Substitutions in a minibinder against an NLI interacting factor-like phosphatase

The target was an NLI interacting factor-like phosphatase from Comamonadaceae, and the sequence used may represent one domain of the protein.

Target sequence: MAEATSRHDALGRTGDSSELLFLDIDGVLHPVGVDYSFSSRFFSHLPRLEALLREFESVDVVISSDWRLAESIEQLQRYFSADIRHRIIGATPQIDPNATVHYRRQLEIQAWLDGNGRRVAEWVALDDWPESFEAGFARLVLTDPKQAFDQDSFQELRSHFLRFAAER

The binder was a helical miniprotein of 63 residues.

Starting sequence: MDVEIVIEVVRRLADAARRRGRPKYSEETYAEVIRELEERLGPKKARRYEAFAFFLLKRALRQ

The site on the target combined loop residues, including V32, G33, Y36, F42, E71, P97 and W129, with helical residues such as D66, W67, L69 and A70. In the starting design, the binder's third helix supplied most of the contacts, while its first helix and N-terminus reached L69 and P97, and its second helix met Y36. Each variant was compared with the parent sequence, meaning the best design up to that point. All structures and effects described here are predictions from modelling, and none was tested experimentally.

1. The predicted effect of Y49L, in the third helix, was negative. The tyrosine had only grazed the target's D66, yet with leucine the binder could not be placed reliably. So slight a contact did not explain the result, and the ring may have helped to support the binder's own structure. Y49 was retained.

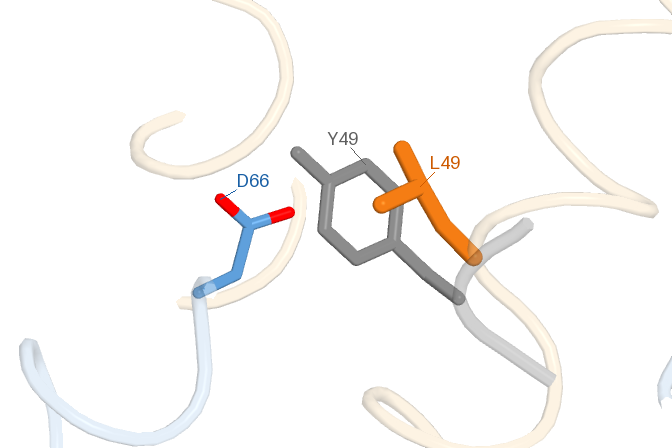
Y49L is shown near the target's D66, with the old side chain in gray, the new one in orange and target residues in blue. Dashes in these pictures mark polar contacts in a single prediction; the text counts only contacts that most of the models share.

2. R59K, near the end of the third helix, came out far ahead in the prediction and became the parent sequence. Both side chains formed a salt bridge with the target's E71. Elsewhere, the binder's E4 gained a hydrogen bond to Q94 and packing against P97, its E50 moved from V32 to F38, and its F52 lost contact with A70. The less bulky lysine may have let the binder settle differently, since the salt bridge alone could not account for the gain.

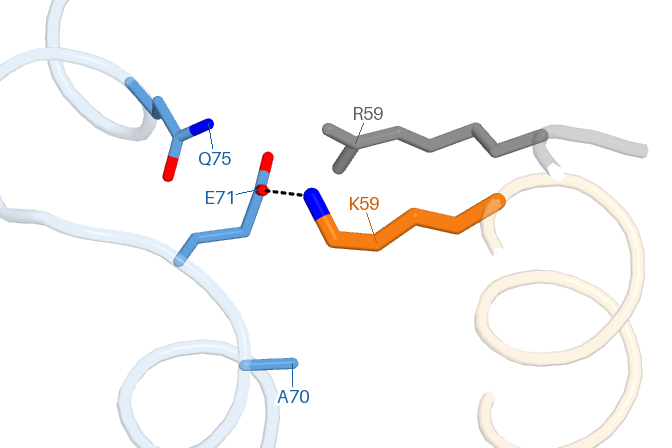
R59K is shown with the target's A70, E71 and Q75.

3. F54H was expected to hurt and was not kept. From the third helix, phenylalanine had rested against the target's F38, S39 and F42, whereas histidine reached only F42. The smaller, more polar ring probably covered this largely aromatic patch less well.

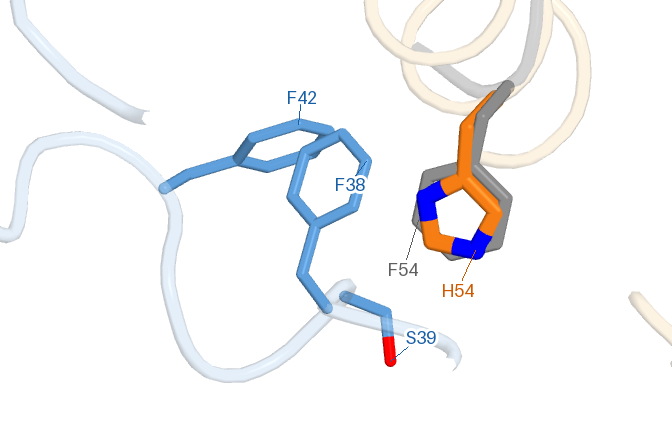
F54H is shown beside the target's F38, S39 and F42.

4. Together, Y30I, A51H, F54S and F55V came out far behind in the prediction, and the parent sequence stood. In the parent, Y30 of the second helix lay against the target's Y36, A51 against D26 and V32, and F54 and F55 across the surface around F42 and W67. The variant had no dependable binding position. Removing three aromatic rings while enlarging an alanine plausibly spoiled the fit, although no single substitution could be blamed.

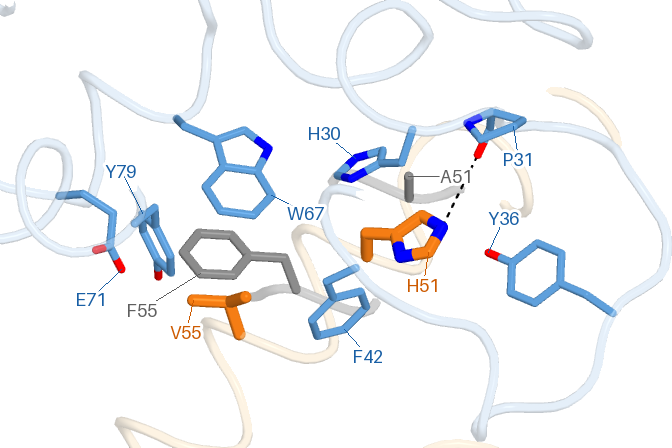
A51H and F55V are shown among the target's H30, Y36, F42, W67, E71 and Y79.

5. R48M, in the third helix, made essentially no difference to the prediction and was not adopted. Arginine had formed a salt bridge with the target's D128 and packed against W129, and methionine preserved only the packing. This suggested that a long side chain beside the tryptophan could serve about as well without a charge.

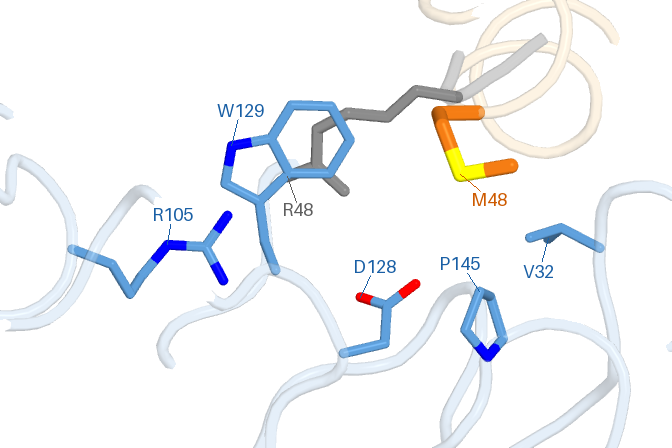
R48M is shown with nearby target residues, including R105, D128 and W129.

6. The combination of M1L, E4R, F54Y and L56Y had a negative predicted effect and was discarded. Arginine at position 4 lost the glutamate's contacts with the target's Q94 and P97. Y54 hydrogen-bonded to S39 and stayed against F42 but no longer packed on F38, while positions 1 and 56 remained marginal. The binder also shifted, with its R48 leaving W129. The new hydrogen bond evidently did not offset the other changes.

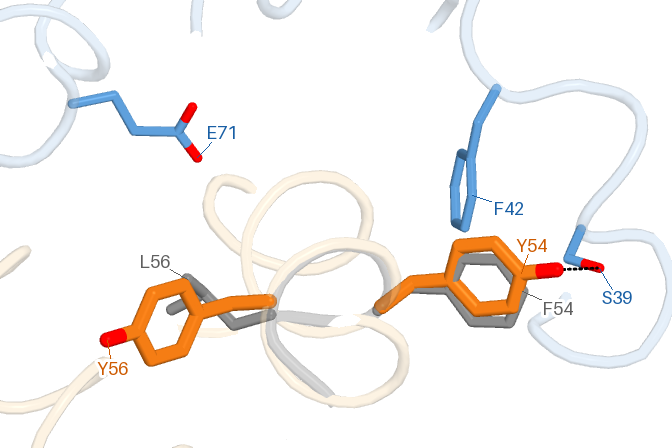
F54Y and L56Y are shown with the target's S39, F42 and E71, with the old binder superposed on the new pose.

7. Y30F, A51P, F55M and K59A were jointly expected to hurt considerably, and none was carried forward. F30 lost contact with the target's Y36, M55 kept W67 and E71 but lost F42, and A59 could not form the salt bridge to E71. P51 touched more target residues than alanine had, but proline tends to distort a helix, which may explain why the binder's F54 left F38 and S39.

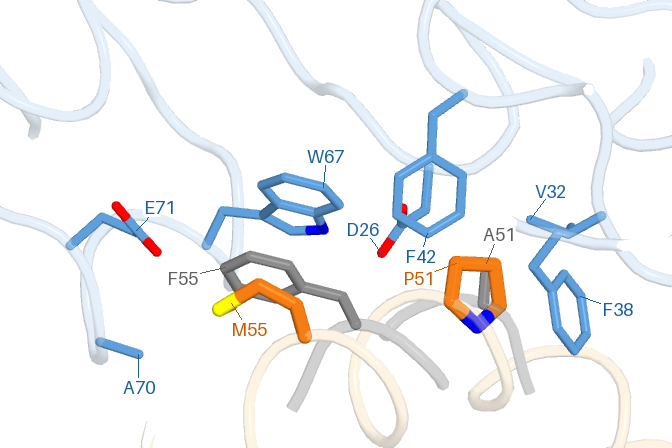
A51P and F55M are shown with the target's D26, V32, F38, F42, W67, A70 and E71.

8. A variant carrying M1S, R47K, F54E and F55D fell far behind the parent sequence in the prediction and was dropped. No reliable complex emerged. M1 had only brushed the target's P97, and R47 had hydrogen-bonded to the backbone of G33. The likeliest cause was the exchange of two phenylalanines for acids facing the target's F42 and, at position 55, W67 and the acidic E71, though these substitutions were not isolated.

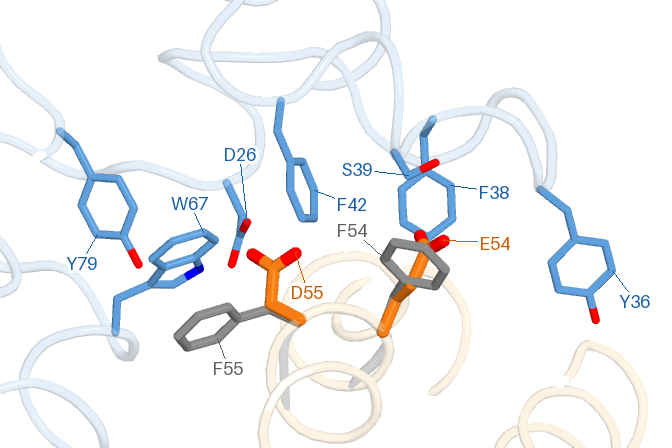
F54E and F55D are shown near the target's F38, S39, F42 and W67, with the variant superposed on the earlier design's pose.

9. The predicted effect of A51G was strongly negative, so alanine stayed. Its methyl group had packed against the target's D26 and V32, which glycine scarcely reached. A new hydrogen bond from the backbone of the binder's F52 to D26 did not compensate. Glycine probably left a gap at the interface and also made the third helix less stable.

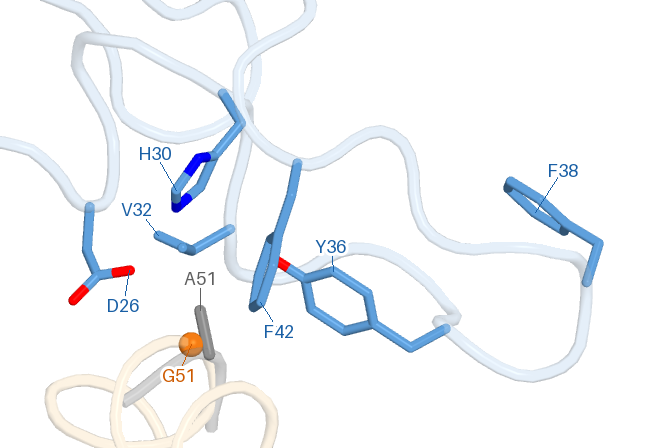
A51G is shown with surrounding target residues, including D26, V32 and F42.

10. Y49A came out far behind in the prediction and was set aside. In this parent the tyrosine packed against the target's W129, whereas alanine made no lasting contact, and a new salt bridge from the binder's K44 to E131 did not make up the loss. Taken with Y49L, this suggested that the large ring mattered, whether for contact or for the binder's shape.

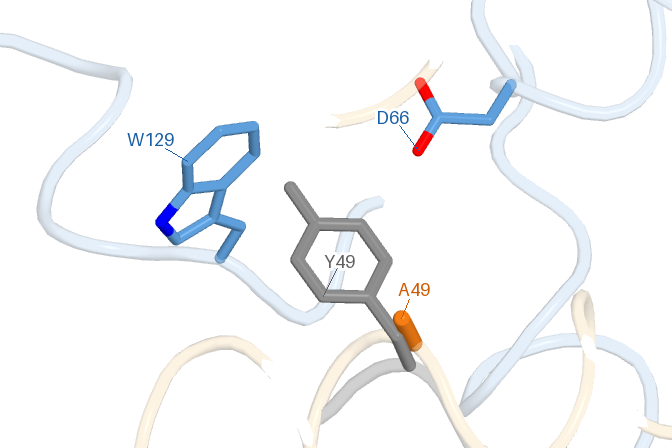
Y49A is shown with the target's D66 and W129.

11. V3K, Y30F, I34W and L56Y, made together, were expected to hurt greatly and were not retained. V3, in the first helix, had packed against the target's D66 and L69, and Y30 against Y36, while I34 and L56 had made only glancing contacts. The variant could not be positioned with confidence. Lysine may have suited the valine's packing role poorly, but the two bulky new rings could also have interfered.

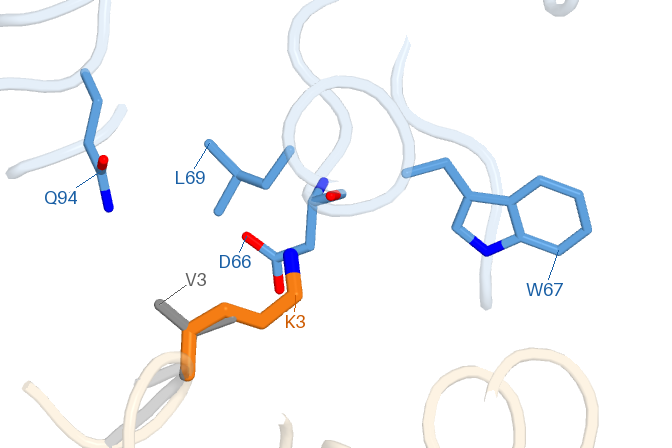
V3K is shown near the target's D66, W67, L69 and Q94, with the variant superposed on the earlier design's pose.

12. The predicted effect of R47H, in the third helix, was neutral, and the parent sequence was kept. Histidine still lay against the target's G33 but lacked the arginine's hydrogen bond to that backbone. It also removed a positive charge from beside the target's K146, so a lost bond and a relieved repulsion may have cancelled.

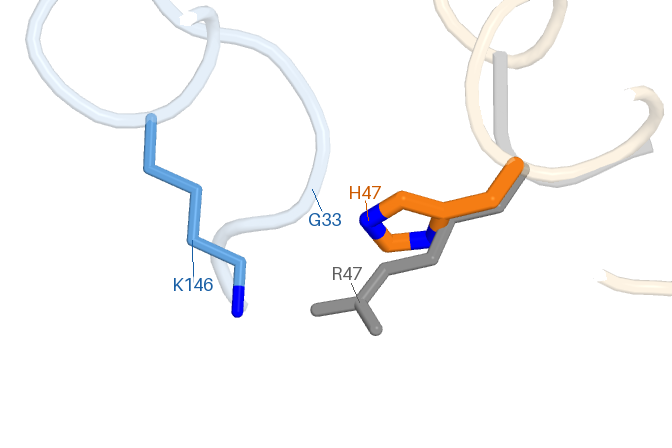
R47H is shown with the target's G33 and K146.

13. K59L came out behind in the prediction, and lysine remained. Leucine gave up the salt bridge with the target's E71 and only skimmed A70 and E71, while the binder's E50 and F54 both lost contact with F38. A positive charge seemed to help hold this end of the helix in place, although the earlier comparison with arginine showed that charge was not the only consideration.

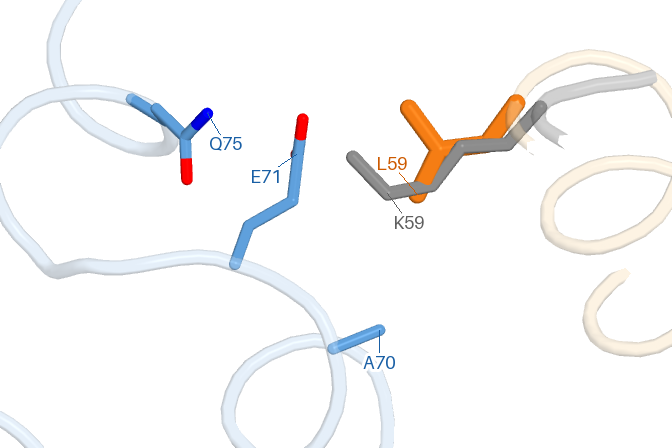
K59L is shown with the target's A70, E71 and Q75.

14. E4N, I7M, K44R and R48K together had a positive predicted effect, giving a new parent sequence. In the first helix, M7 packed against the target's L69, which isoleucine had hardly reached, while N4 made weaker contact with Q94 and P97 than glutamate had. In the third, R44 packed against W129 and formed a salt bridge with E131, where lysine had made no stable contact, and the binder's K45 also met W129. K48 stayed on W129 but lost the salt bridge to D128 and lay near the like-charged R105. The added contacts plausibly outweighed the losses, but the credit belonged to the set.

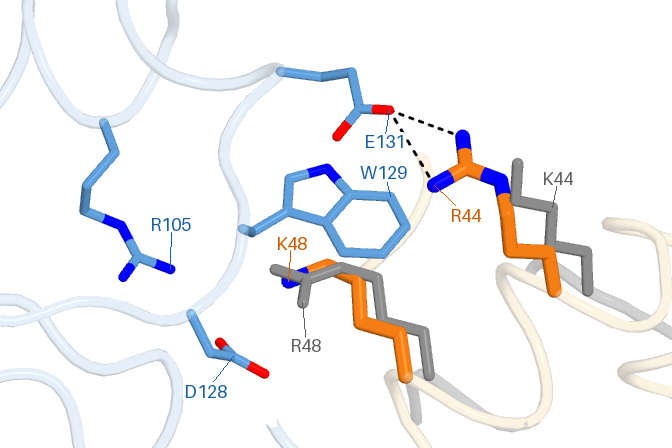
R48K and K44R are shown with the target's R105, D128, W129 and E131.

15. N4L was expected to hurt substantially and was not taken forward. Leucine packed against the target's P97, whereas asparagine had only brushed Q94 and P97, and the binder's F54 moved from S39 towards Y36 and S37. These contacts did not readily explain so large a loss. The position may have preferred a polar side chain able to hydrogen-bond with the loop, as glutamate had done.

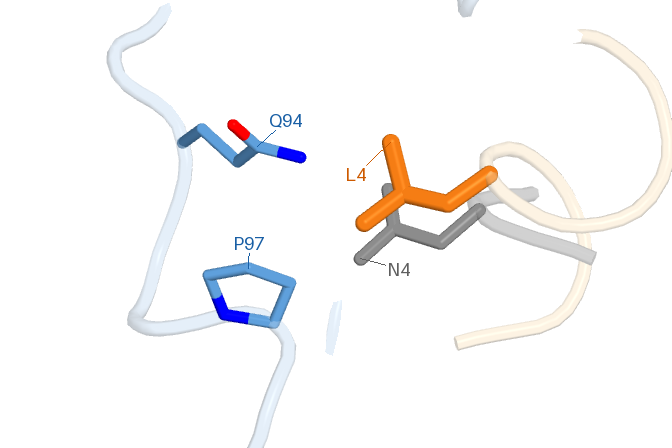
N4L is shown beside the target's Q94 and P97.

16. With E27D, E50Y, F54Y and F55Y, the design came out far behind in the prediction, leaving the parent sequence unchanged. Position 27 had no steady contact before or after. Y50 packed against the target's Y36 and F42, Y54 kept the phenylalanine's partners, and Y55 left E71 for F43 and Y79. However, the binder's R44 lost both W129 and E131, and its M7 moved from L69 to A70. The extra aromatic bulk may have displaced the binder from these outer contacts.

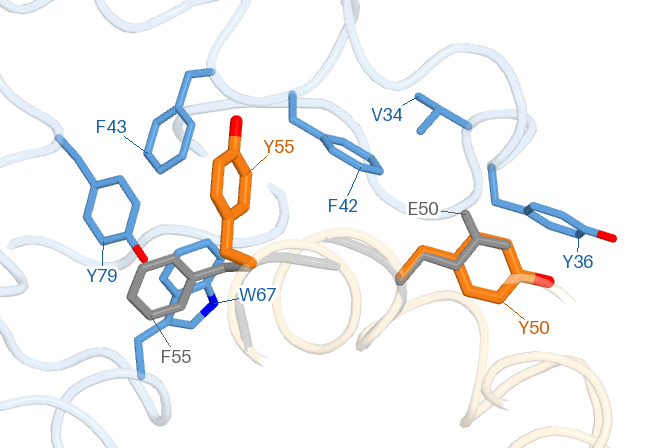
F55Y and E50Y are shown with the target's Y36, F42, F43, W67 and Y79, with the old binder superposed on the new pose.

17. M1S, at the N-terminus, was expected to help, and this variant became the parent sequence. Methionine had packed against the target's P97 and R104. Serine instead hydrogen-bonded to the backbone of P97 through both its own backbone and its side chain, and the binder's N4 gained a hydrogen bond there too. A small polar residue apparently let the terminus pair closely with the loop. The substitution had also been present in variant 8, where its companions presumably masked any benefit.

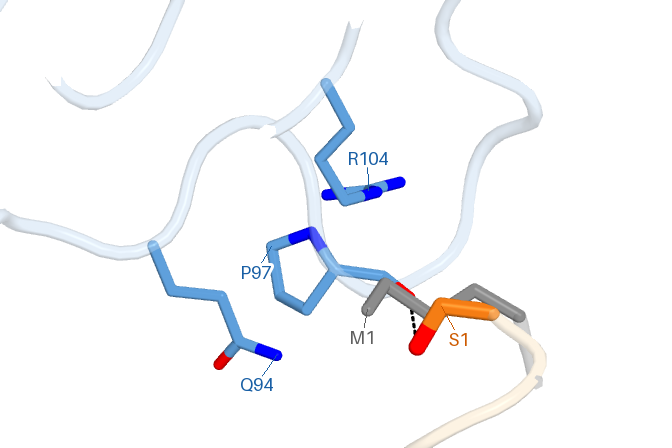
M1S is shown with the target's Q94, P97 and R104.

18. For S1G, K48H, A51M and F55N in combination, the predicted effect was negative, and they were not kept. Glycine lost the serine's hydrogen bonds to the target's P97, and the bond from the binder's N4 also disappeared. H48 remained on W129, the larger M51 spread onto H30, V32, F38 and R41, and N55 hydrogen-bonded to E71 and Y79 while still touching F42 and W67. These gains seemingly did not repay the loosened N-terminus, the missing ring and the loss of packing between the binder's M7 and the target's L69.

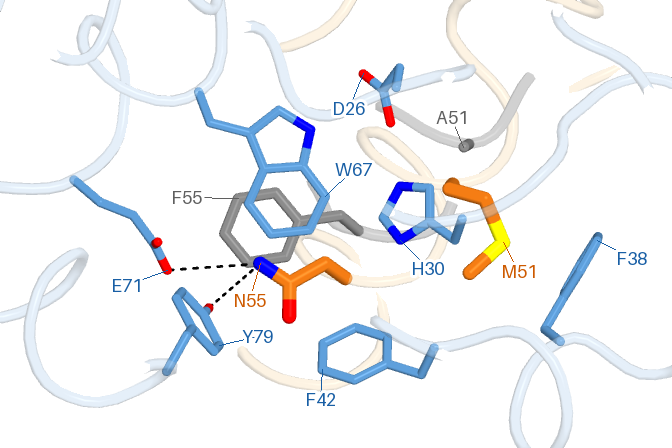
A51M and F55N are shown with the target's H30, F38, F42, W67, E71 and Y79.

19. R47E left the prediction about level with the parent sequence and was not adopted. Arginine here had only grazed the target's V32. Glutamate formed a salt bridge with K146, and the binder's E50 gained a hydrogen bond to the backbone of G33. As with histidine, changing the charge made little difference, perhaps because the position lay at the edge of the interface, where water weakens such interactions.

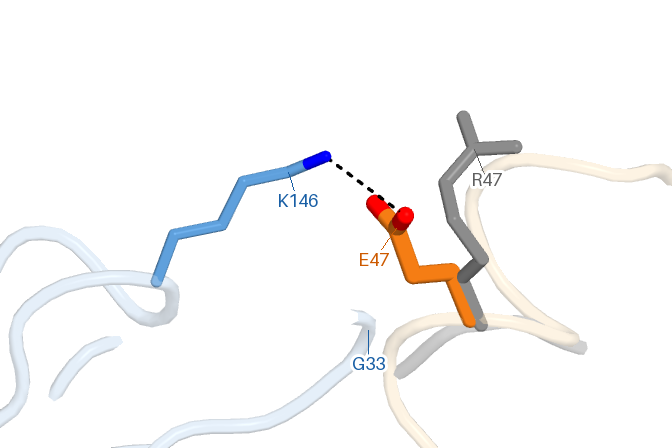
R47E is shown with the target's G33 and K146.

The best design overall was variant 17, which carried M1S, E4N, I7M, K44R, R48K and R59K. It came out far ahead of the starting design in the prediction, and its interface was modelled with confidence.

Final sequence: SDVNIVMEVVRRLADAARRRGRPKYSEETYAEVIRELEERLGPRKARKYEAFAFFLLKKALRQ

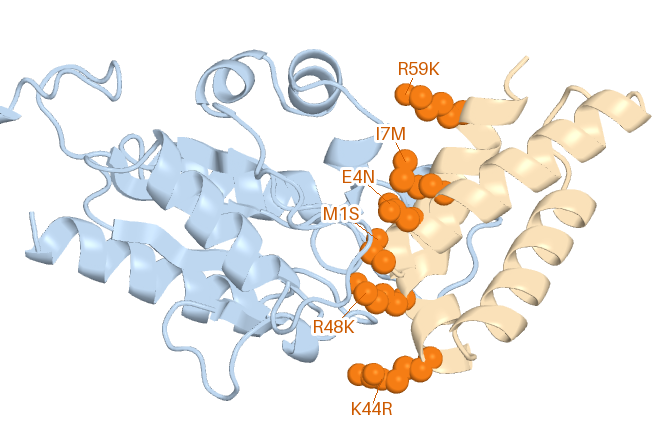
The final complex is shown with the target in pale blue, the binder in pale orange and the side chains that differ from the start as orange spheres.

The predictions favored a third helix with a small alanine at position 51 and phenylalanines at 52, 54 and 55 covering the target's F42 and W67. Single substitutions supported A51 and F54, whereas F55 was changed only in combinations and F52 was never varied. Tyrosine was preferred at 49, although it was not among the final contacts. At one end of this helix, lysine at 59 paired with the target's E71 and fared better than arginine or leucine. At the other, R44 met W129 and E131, while positions 47 and 48 tolerated changes of charge.

Near the N-terminus, the predictions favored serine at position 1 and a polar residue such as asparagine at 4, both hydrogen-bonding to the backbone of the target's P97, with the nonpolar V3 and M7 against L69. They disfavored glycine at 51, smaller side chains at 49, histidine at 54 and leucine at 4 or 59, along with every combination that altered the phenylalanines at 54 or 55. New contacts were no guarantee of a better prediction, particularly when existing ones were lost elsewhere.